# Reshaping a minibinder's interface with glutaredoxin

The target is a bacterial glutaredoxin, a member of a family of small proteins that carry out thiol-disulfide exchange.

Target sequence: MANIEIYTKATCPFCHRAKALLNSKGVTFQELPIDGDAIKREEMIQRSGRTTVPQIFIDAQHIGGCDDLYALDGPWWTRSPAELRDFRTI

Starting binder sequence: SDLDRIRFHLNDFIIFGNSAERIARKLRKAVRQGDPDGALEFFEDLQDAENAQRDAGRRLRAAIRAAQ

The predicted pose of the binder on its target:
Amino acid sequence: MANIEIYTKATCPFCHRAKALLNSKGVTFQELPIDGDAIKREEMIQRSGRTTVPQIFIDAQHIGGCDDLYALDGPWWTRSPAELRDFRTI
Amino acid sequence: SDLDRIRFHLNDFIIFGNSAERIARKLRKAVRQGDPDGALEFFEDLQDAENAQRDAGRRLRAAIRAAQ
């Protein structure tokens, strides 16, 4: 099963939308709220190169935000790290 | 399918509607507590949720019309 991490803010509508997709697939994910947490916010920026939420990682690979998660096709949530890398190349 | 497209946009419409409701409650609380910085942040997020819901509504209407 894929290891999914999502950086969030409580009032971010696209964070809510991204989590809705993850929940619809029945996958578990680690939510990493940055609300009032400068260390976690800096961690997100360093890992993603971006200052906005959401930021999603699958098996430590940066996927992007909500639209990027929705653009993944097929059963990415069941793929191994090797399979996911092949899915993402090209 | 036509129904899959309708369900997709309906789901977005509902998600953003629920998001707007949740944010509006936080905004009301921030105003009651005298927190203008929090209120501004929540108001901007509310506007984003409302805009996203409106966009989902337009896509929903288009999907329904295409299925007629």
């Amino acid at each position: 099963m894929a290891n999914i991490e999502i950086y969030t803010k409580a009032t971010c509508p696209f964070c809510h939308r991204a989590k809705a997709l993850l929940n619809s697939k029945g996958v578990t994910f680690q939510e990493l709220p940055i609300d009032g947490d400068a260390i976690k916010r800096e961690e997100m920026i360093q890992r993603s190169g971006r200052t906005t939420v959401p930021q999603i990682f699958i098996d430590a690979q940066h996927i992007g935000g909500c639209d990027d998660l929705y653009a993944l096709d097929g059963p990415w949530w069941t793929r191994s790290p090797a399979e996911l890398r092949d899915f993402r190349t090209i | 399918s036509d129904l899959d497209r309708i369900r997709f946009h309906l789901n977005d419409f509902i998600i953003f509607g629920n998001s707007a409701e949740r944010i509006a409650r936080k905004l009301r609380k921030a105003v009651r507590q005298g927190d203008p910085d929090g209120a501004l942040e929540f108001f901007e997020d509310l506007q984003d949720a409302e805009n996203a819901q409106r966009d989902a509504g337009r896509r929903l209407r288009a999907a329904i019309r295409a299925a007629q």

The site on the target combines loop residues Lys9, Ala10, Thr11 and Trp77 with helical residues Pro13, Phe14, His16, Arg17, Ala20 and Tyr70. The 68-residue binder meets it with two helices.

All structures and the effects of each sequence change are inferred by computation, not measured. Each trial makes replacements in the best design so far, initially the starting binder. Residues belong to the binder unless labelled as the target's.

## Around target Pro13, Phe14 and Arg17

Trial 1 makes Ala52Gly in the second helix, where alanine only grazes target Phe14. The prediction is greatly impaired binding, and the variant cannot be placed reliably on the target. So light a contact hardly explains the loss; glycine's flexibility may destabilize the helix.

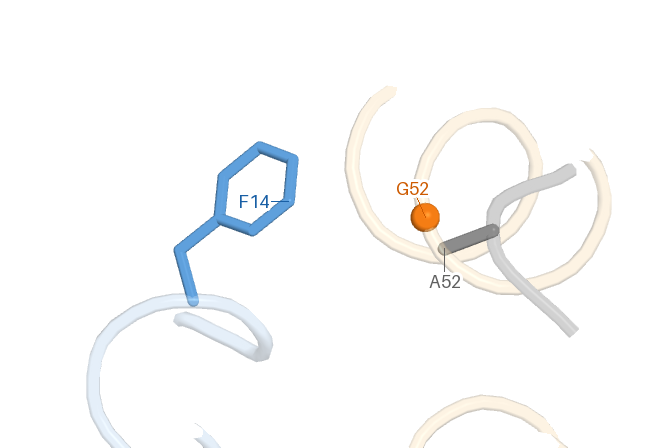
Ala52Gly beside target Phe14, with the old side chain in gray, the new in orange and the target in blue. Here and below, any dashes link polar atoms that lie close in one sampled model; some don't hold up in repeat predictions, and the text doesn't count them.

Trial 2 is Phe8Arg + Asp12Pro + Lys26Arg. Phe8 rests on target Tyr70, Asp12 forms a salt bridge with target Arg17, and Lys26 lies against target Thr11. Together the replacements produce far looser predicted binding, with no dependable arrangement of the complex. Proline is a likely culprit, since it disrupts helices and cannot form the salt bridge, but the other two may contribute.

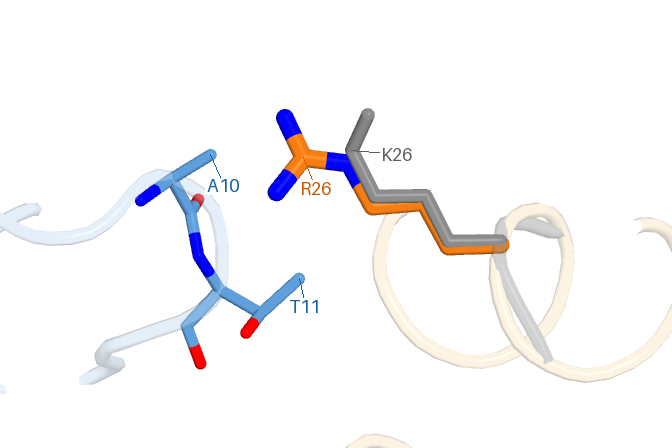
Lys26Arg near target Ala10 and Thr11, with the variant overlaid on the earlier design's pose.

Trial 3 combines Phe16Trp + Ser19Met + Lys26Trp. Phe16 nestles among target Pro13, Phe14 and Arg17, Ser19 touches target Pro13 and hydrogen-bonds to target His16, and Lys26 meets target Thr11. The variant is predicted to engage the target much less strongly than the starting binder, and its position is uncertain. All three side chains grow, perhaps beyond the room available.

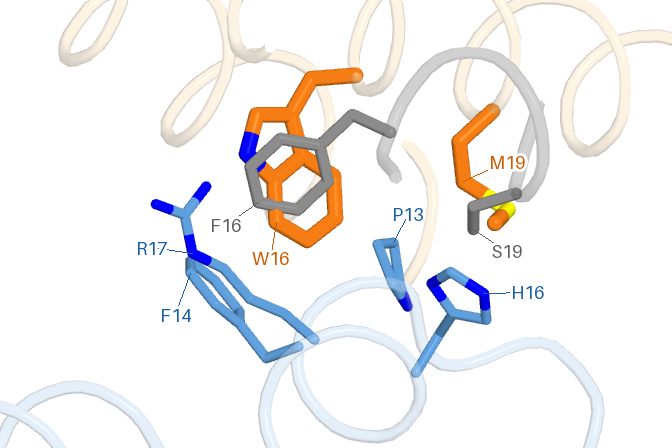
Phe16Trp + Ser19Met with target Pro13, Phe14, His16 and Arg17.

Trial 4, Phe16Trp + Ser19Tyr + Ile23Leu, changes two of the same residues along with Ile23, which covers target Thr11 and Pro13. The interface is expected to become much weaker, and no clear binding geometry emerges. Crowding is again plausible, with two large rings a helical turn apart.

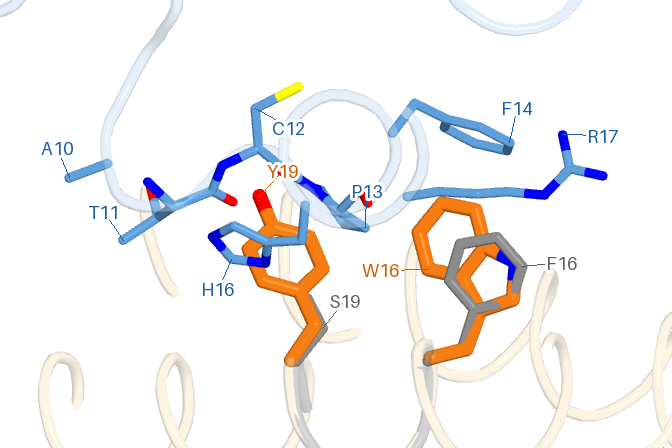
Phe16Trp + Ser19Tyr superimposed on the earlier pose, near target Thr11, Pro13, Phe14, His16 and Arg17.

Trial 5 makes Phe16Glu alone, exchanging the ring that contacts target Pro13, Phe14 and Arg17 for an acid. Computed binding is severely impaired, leaving no trustworthy placement. Glutamate could in principle pair with arginine, but this patch seems to need a nonpolar surface against its two rings and the arginine's hydrocarbon stem.

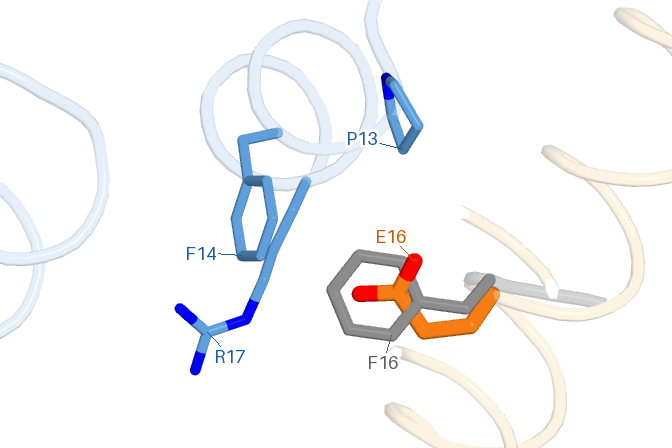
Phe16Glu laid onto the earlier pose, facing target Pro13, Phe14 and Arg17.

## Along target His16 and the Thr11 loop

Trial 6, still on the starting binder, is Arg22Leu. The arginine leans on target His16 and hydrogen-bonds to it. The replacement produces tighter predicted binding and is carried forward. Leu22 only brushes target Ala10 and His16, so new contacts do not explain the gain. Removing a positive charge may help at a site bearing lysine and arginine, and an exposed hydrogen bond is often worth little because water competes for it.

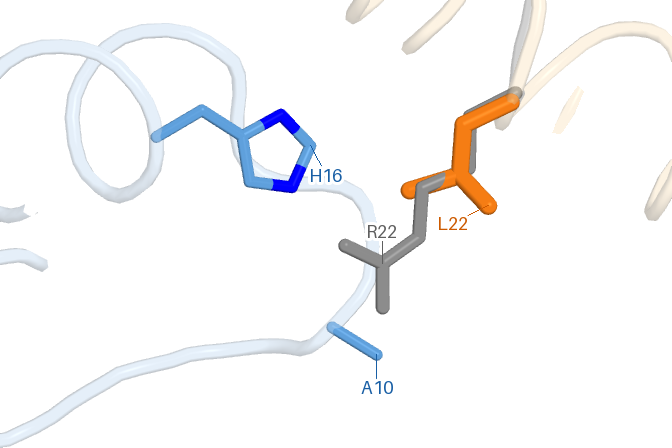
Arg22Leu beside target Ala10 and His16.

Trial 7 pairs Phe16Lys + Ile23Tyr. In the Leu22 design, Phe16 sits against target Pro13, Phe14 and Arg17, and Ile23 against target Thr11. The variant is modelled as engaging far less strongly than the best design so far, without a credible docked position. Lysine probably sacrifices ring packing while bringing a like charge toward target Arg17; tyrosine's bulk may add to the cost.

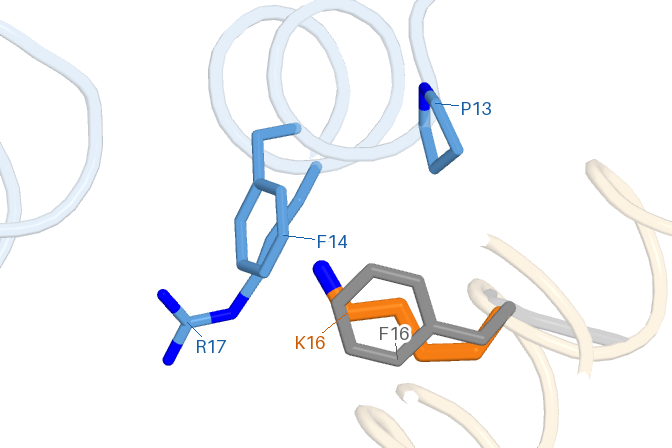
Phe16Lys overlaid on the earlier pose, with target Pro13, Phe14 and Arg17.

Trial 8 is Ile15Met + Leu22Val + Asp45Tyr. Ile15 contacts target Arg17 and Ala20, Leu22 skims target Ala10 and His16, and Asp45 hydrogen-bonds to target Thr11. The predicted interface becomes far weaker, too uncertain for its contacts to be read. Tyrosine may be unable to reproduce aspartate's short reach to the loop, though its effect is not isolated.

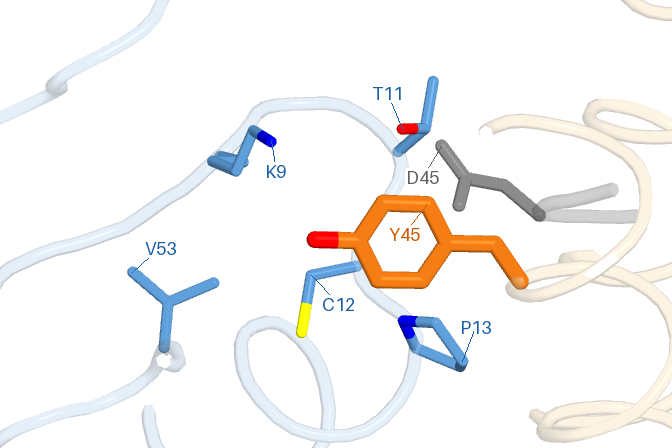
Asp45Tyr among target Lys9, Thr11, Cys12, Pro13 and Val53.

Trial 9 makes Ser19Thr + Ile23Ser + Asp45Tyr. Ser19 supplies the hydrogen bond to target His16, while Ile23 and Asp45 both meet target Thr11. The calculation gives sharply impaired binding and no settled pose. Asp45Tyr is a shared suspect with trial 8, but branching at position 19 or lost nonpolar surface at 23 could also be responsible.

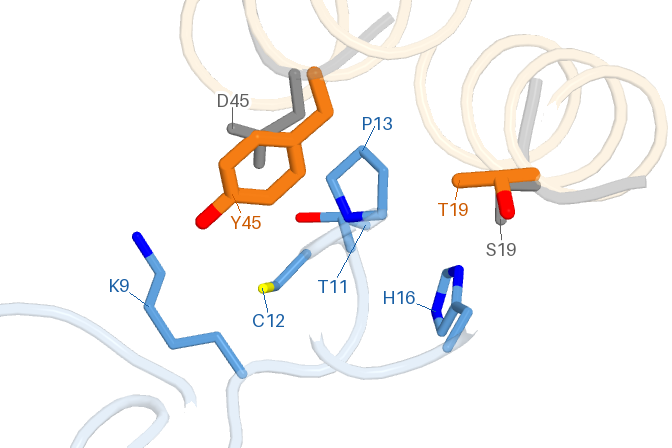
Ser19Thr + Asp45Tyr superimposed on the earlier pose, near target Lys9, Thr11, Pro13 and His16.

## The rim and the second helix

Trial 10, His9Asn, alters a residue with no persistent target contact. It produces about the same predicted binding as the best design so far, and His9 stays. Asparagine finds no regular partner either, which probably explains the tolerance.

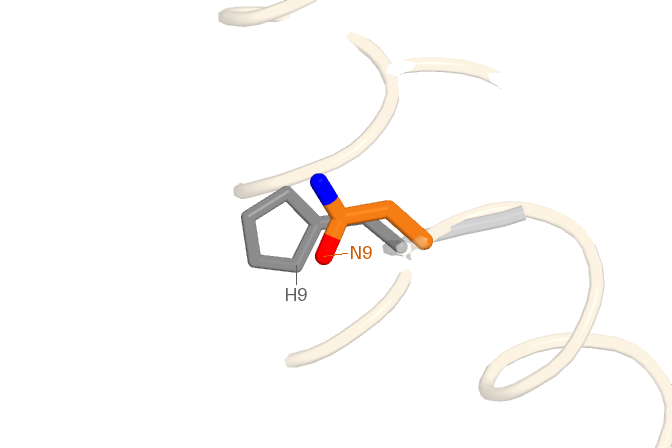
His9Asn, with no target residue near enough to draw.

Trial 11 combines Lys26Glu + Leu40Glu + Ala49Ser. Lys26 touches target Thr11, Ala49 touches target Pro13, and Leu40 has no lasting contact across the interface. This variant is predicted to engage more strongly and becomes the best design so far. All three positions keep their contact patterns, while Ile23 regains a contact with target Pro13 that it had in the starting binder. Added negative charge may complement target Lys9 and Arg17, but no single replacement can take the credit.

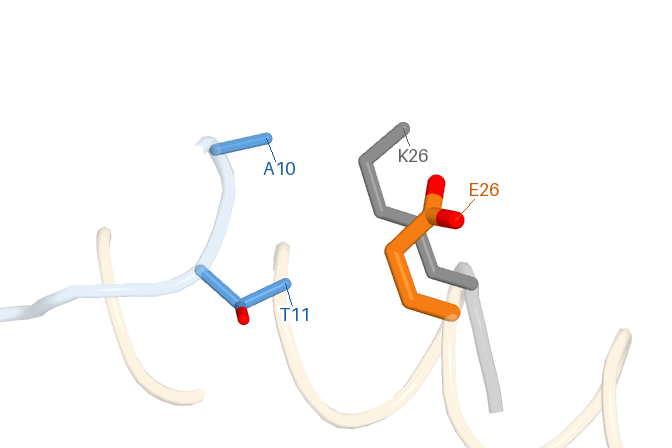
Lys26Glu next to target Ala10 and Thr11.

Trial 12 is Ser19Val + Ile23Ala + Gln33Arg. Ser19 meets target Pro13 and His16, Ile23 spans target Thr11 and Pro13, and Gln33 has no regular target partner. The interface is expected to become much weaker.

Val19 touches target Thr11, Pro13 and His16 but lacks the hydrogen bond, Ala23 reaches only target Thr11, and Arg33 stays unengaged. The binder shifts: Leu22 settles onto target Ala10 and Thr11, and Asp45 pairs with target Lys9. Meanwhile Phe8 leaves target Tyr70, and Asp12 and Ile15 lose their packing against target Arg17. Gains at one end of the site apparently fail to repay losses at the other.

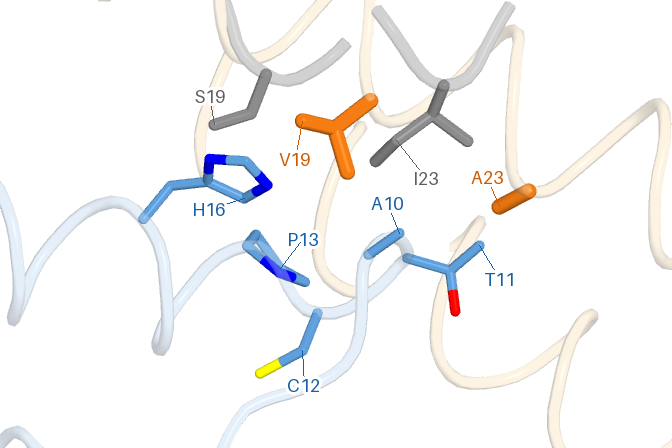
Ser19Val + Ile23Ala with target Ala10, Thr11, Pro13 and His16.

Trial 13, Asp48Met + Ser49Ala, changes an aspartate that scarcely reaches target Pro13 and returns the serine resting on that proline to alanine. The prediction is improved binding, and both replacements are kept. Met48 lies against target Pro13 and Phe14, while Ala49 retains the proline contact. A flexible, nonpolar methionine plausibly covers these rings better than an acid does, though alanine's preference for helices may also help.

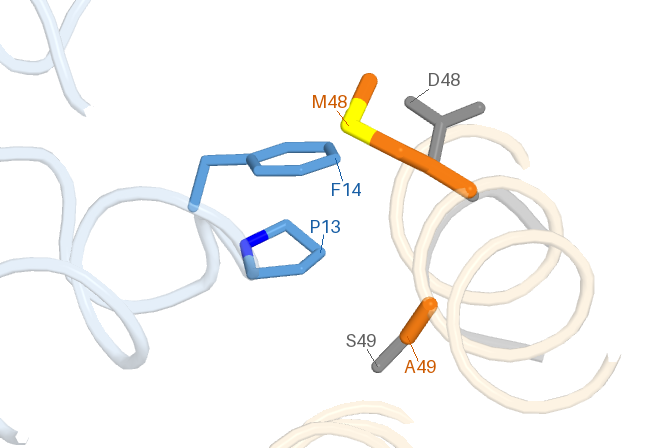
Asp48Met + Ser49Ala against target Pro13 and Phe14.

## The face of the first helix

Trial 14 makes Phe16Tyr + Ile23Asp. Phe16 contacts target Pro13, Phe14 and Arg17, and Ile23 contacts target Thr11 and Pro13. Compared with the best design so far, the pair produces far looser predicted binding.

Tyr16 keeps the ring's partners and adds a hydrogen bond to target Arg17, and Asp45 gains a salt bridge with target Lys9. However, Asp23 touches only target Thr11, and Met48 loses target Phe14. Reduced nonpolar coverage, and the cost of stripping water from polar groups, may outweigh the new bonds. Either replacement could be responsible.

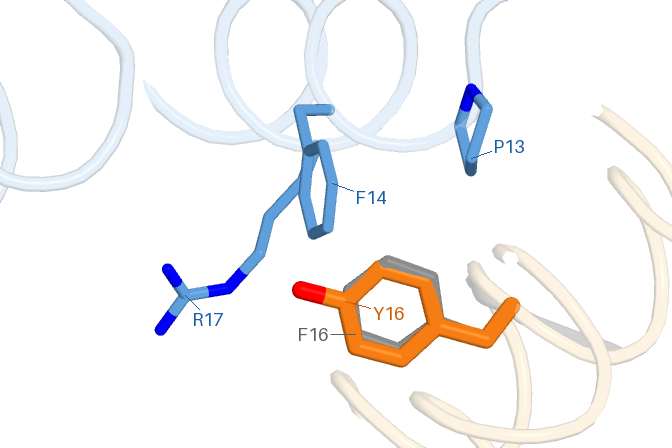
Phe16Tyr among target Pro13, Phe14 and Arg17.

Trial 15 is Arg5Phe, at a position lacking any consistent target contact. The variant is predicted to engage about as strongly as the best design so far and is not adopted. Phe5 gains no firm contact, suggesting that an added ring offers little without a partner. The salt bridge from Glu41 to target Lys9 disappears with no evident net cost.

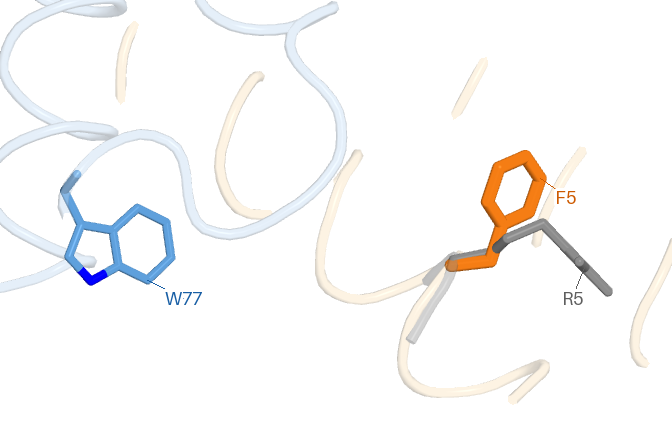
Arg5Phe and target Trp77.

Trial 16 combines Arg5Thr + Asp12Glu + Gln33Glu. Of the old residues, only Asp12 consistently meets the target, at its Arg17. The modelled interface becomes neither clearly stronger nor weaker, so the replacements are left behind. Glu12 preserves the packing and salt bridge, Thr5 and Glu33 remain unengaged, and Ser19 loses contact with target Pro13. Either acid appears to serve at position 12.

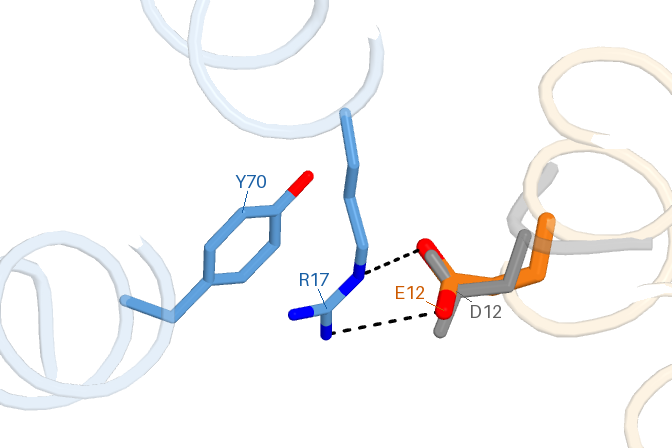
Asp12Glu with target Arg17 and Tyr70.

## The interface as a whole

The best design overall comes from trial 13. It carries Arg22Leu + Lys26Glu + Leu40Glu + Asp48Met and is predicted to bind far better than the starting binder. Its confidently modelled interface also brings Asp4 and Phe8 against target Trp77.

Final binder sequence: SDLDRIRFHLNDFIIFGNSAELIARELRKAVRQGDPDGAEEFFEDLQMAENAQRDAGRRLRAAIRAAQ

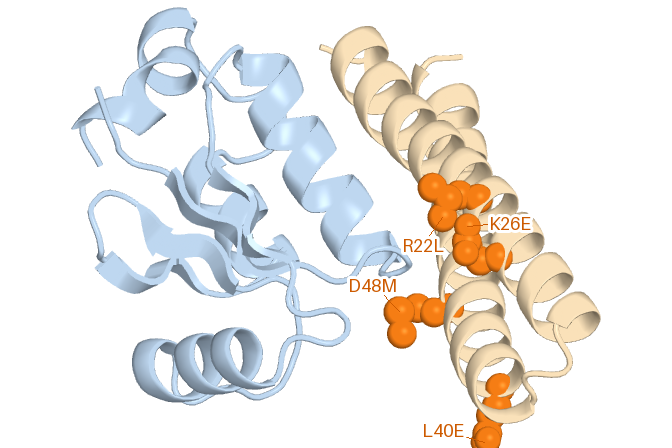
The final complex, with the target in pale blue, the binder in pale orange and side chains that differ from the start as orange spheres.

The predictions favor close nonpolar coverage of the target's Pro13 and Phe14 patch: phenylalanine at binder position 16, isoleucine at 23, methionine at 48 and a small residue at 49. Phe8 extends the packing to target Tyr70 and Trp77, Ile15 to target Ala20, and Phe42 to target Thr11.

Around this center, the favored designs keep Ser19 hydrogen-bonded to target His16, Asp45 hydrogen-bonded to target Thr11, and an acid at 12 paired with target Arg17. Leucine is preferred to arginine at 22, and glutamates at 26 and 40 are supported as part of a combination.

The clearest things to avoid, each tested alone, are glutamate at 16 and glycine at 52. Combined replacements also argue, less directly, against other substitutes for Phe16 or Ile23, larger side chains at 19, tyrosine at 45 and proline within the first helix. Extra polar bonds appear to be a poor trade when they come at the expense of the central nonpolar packing.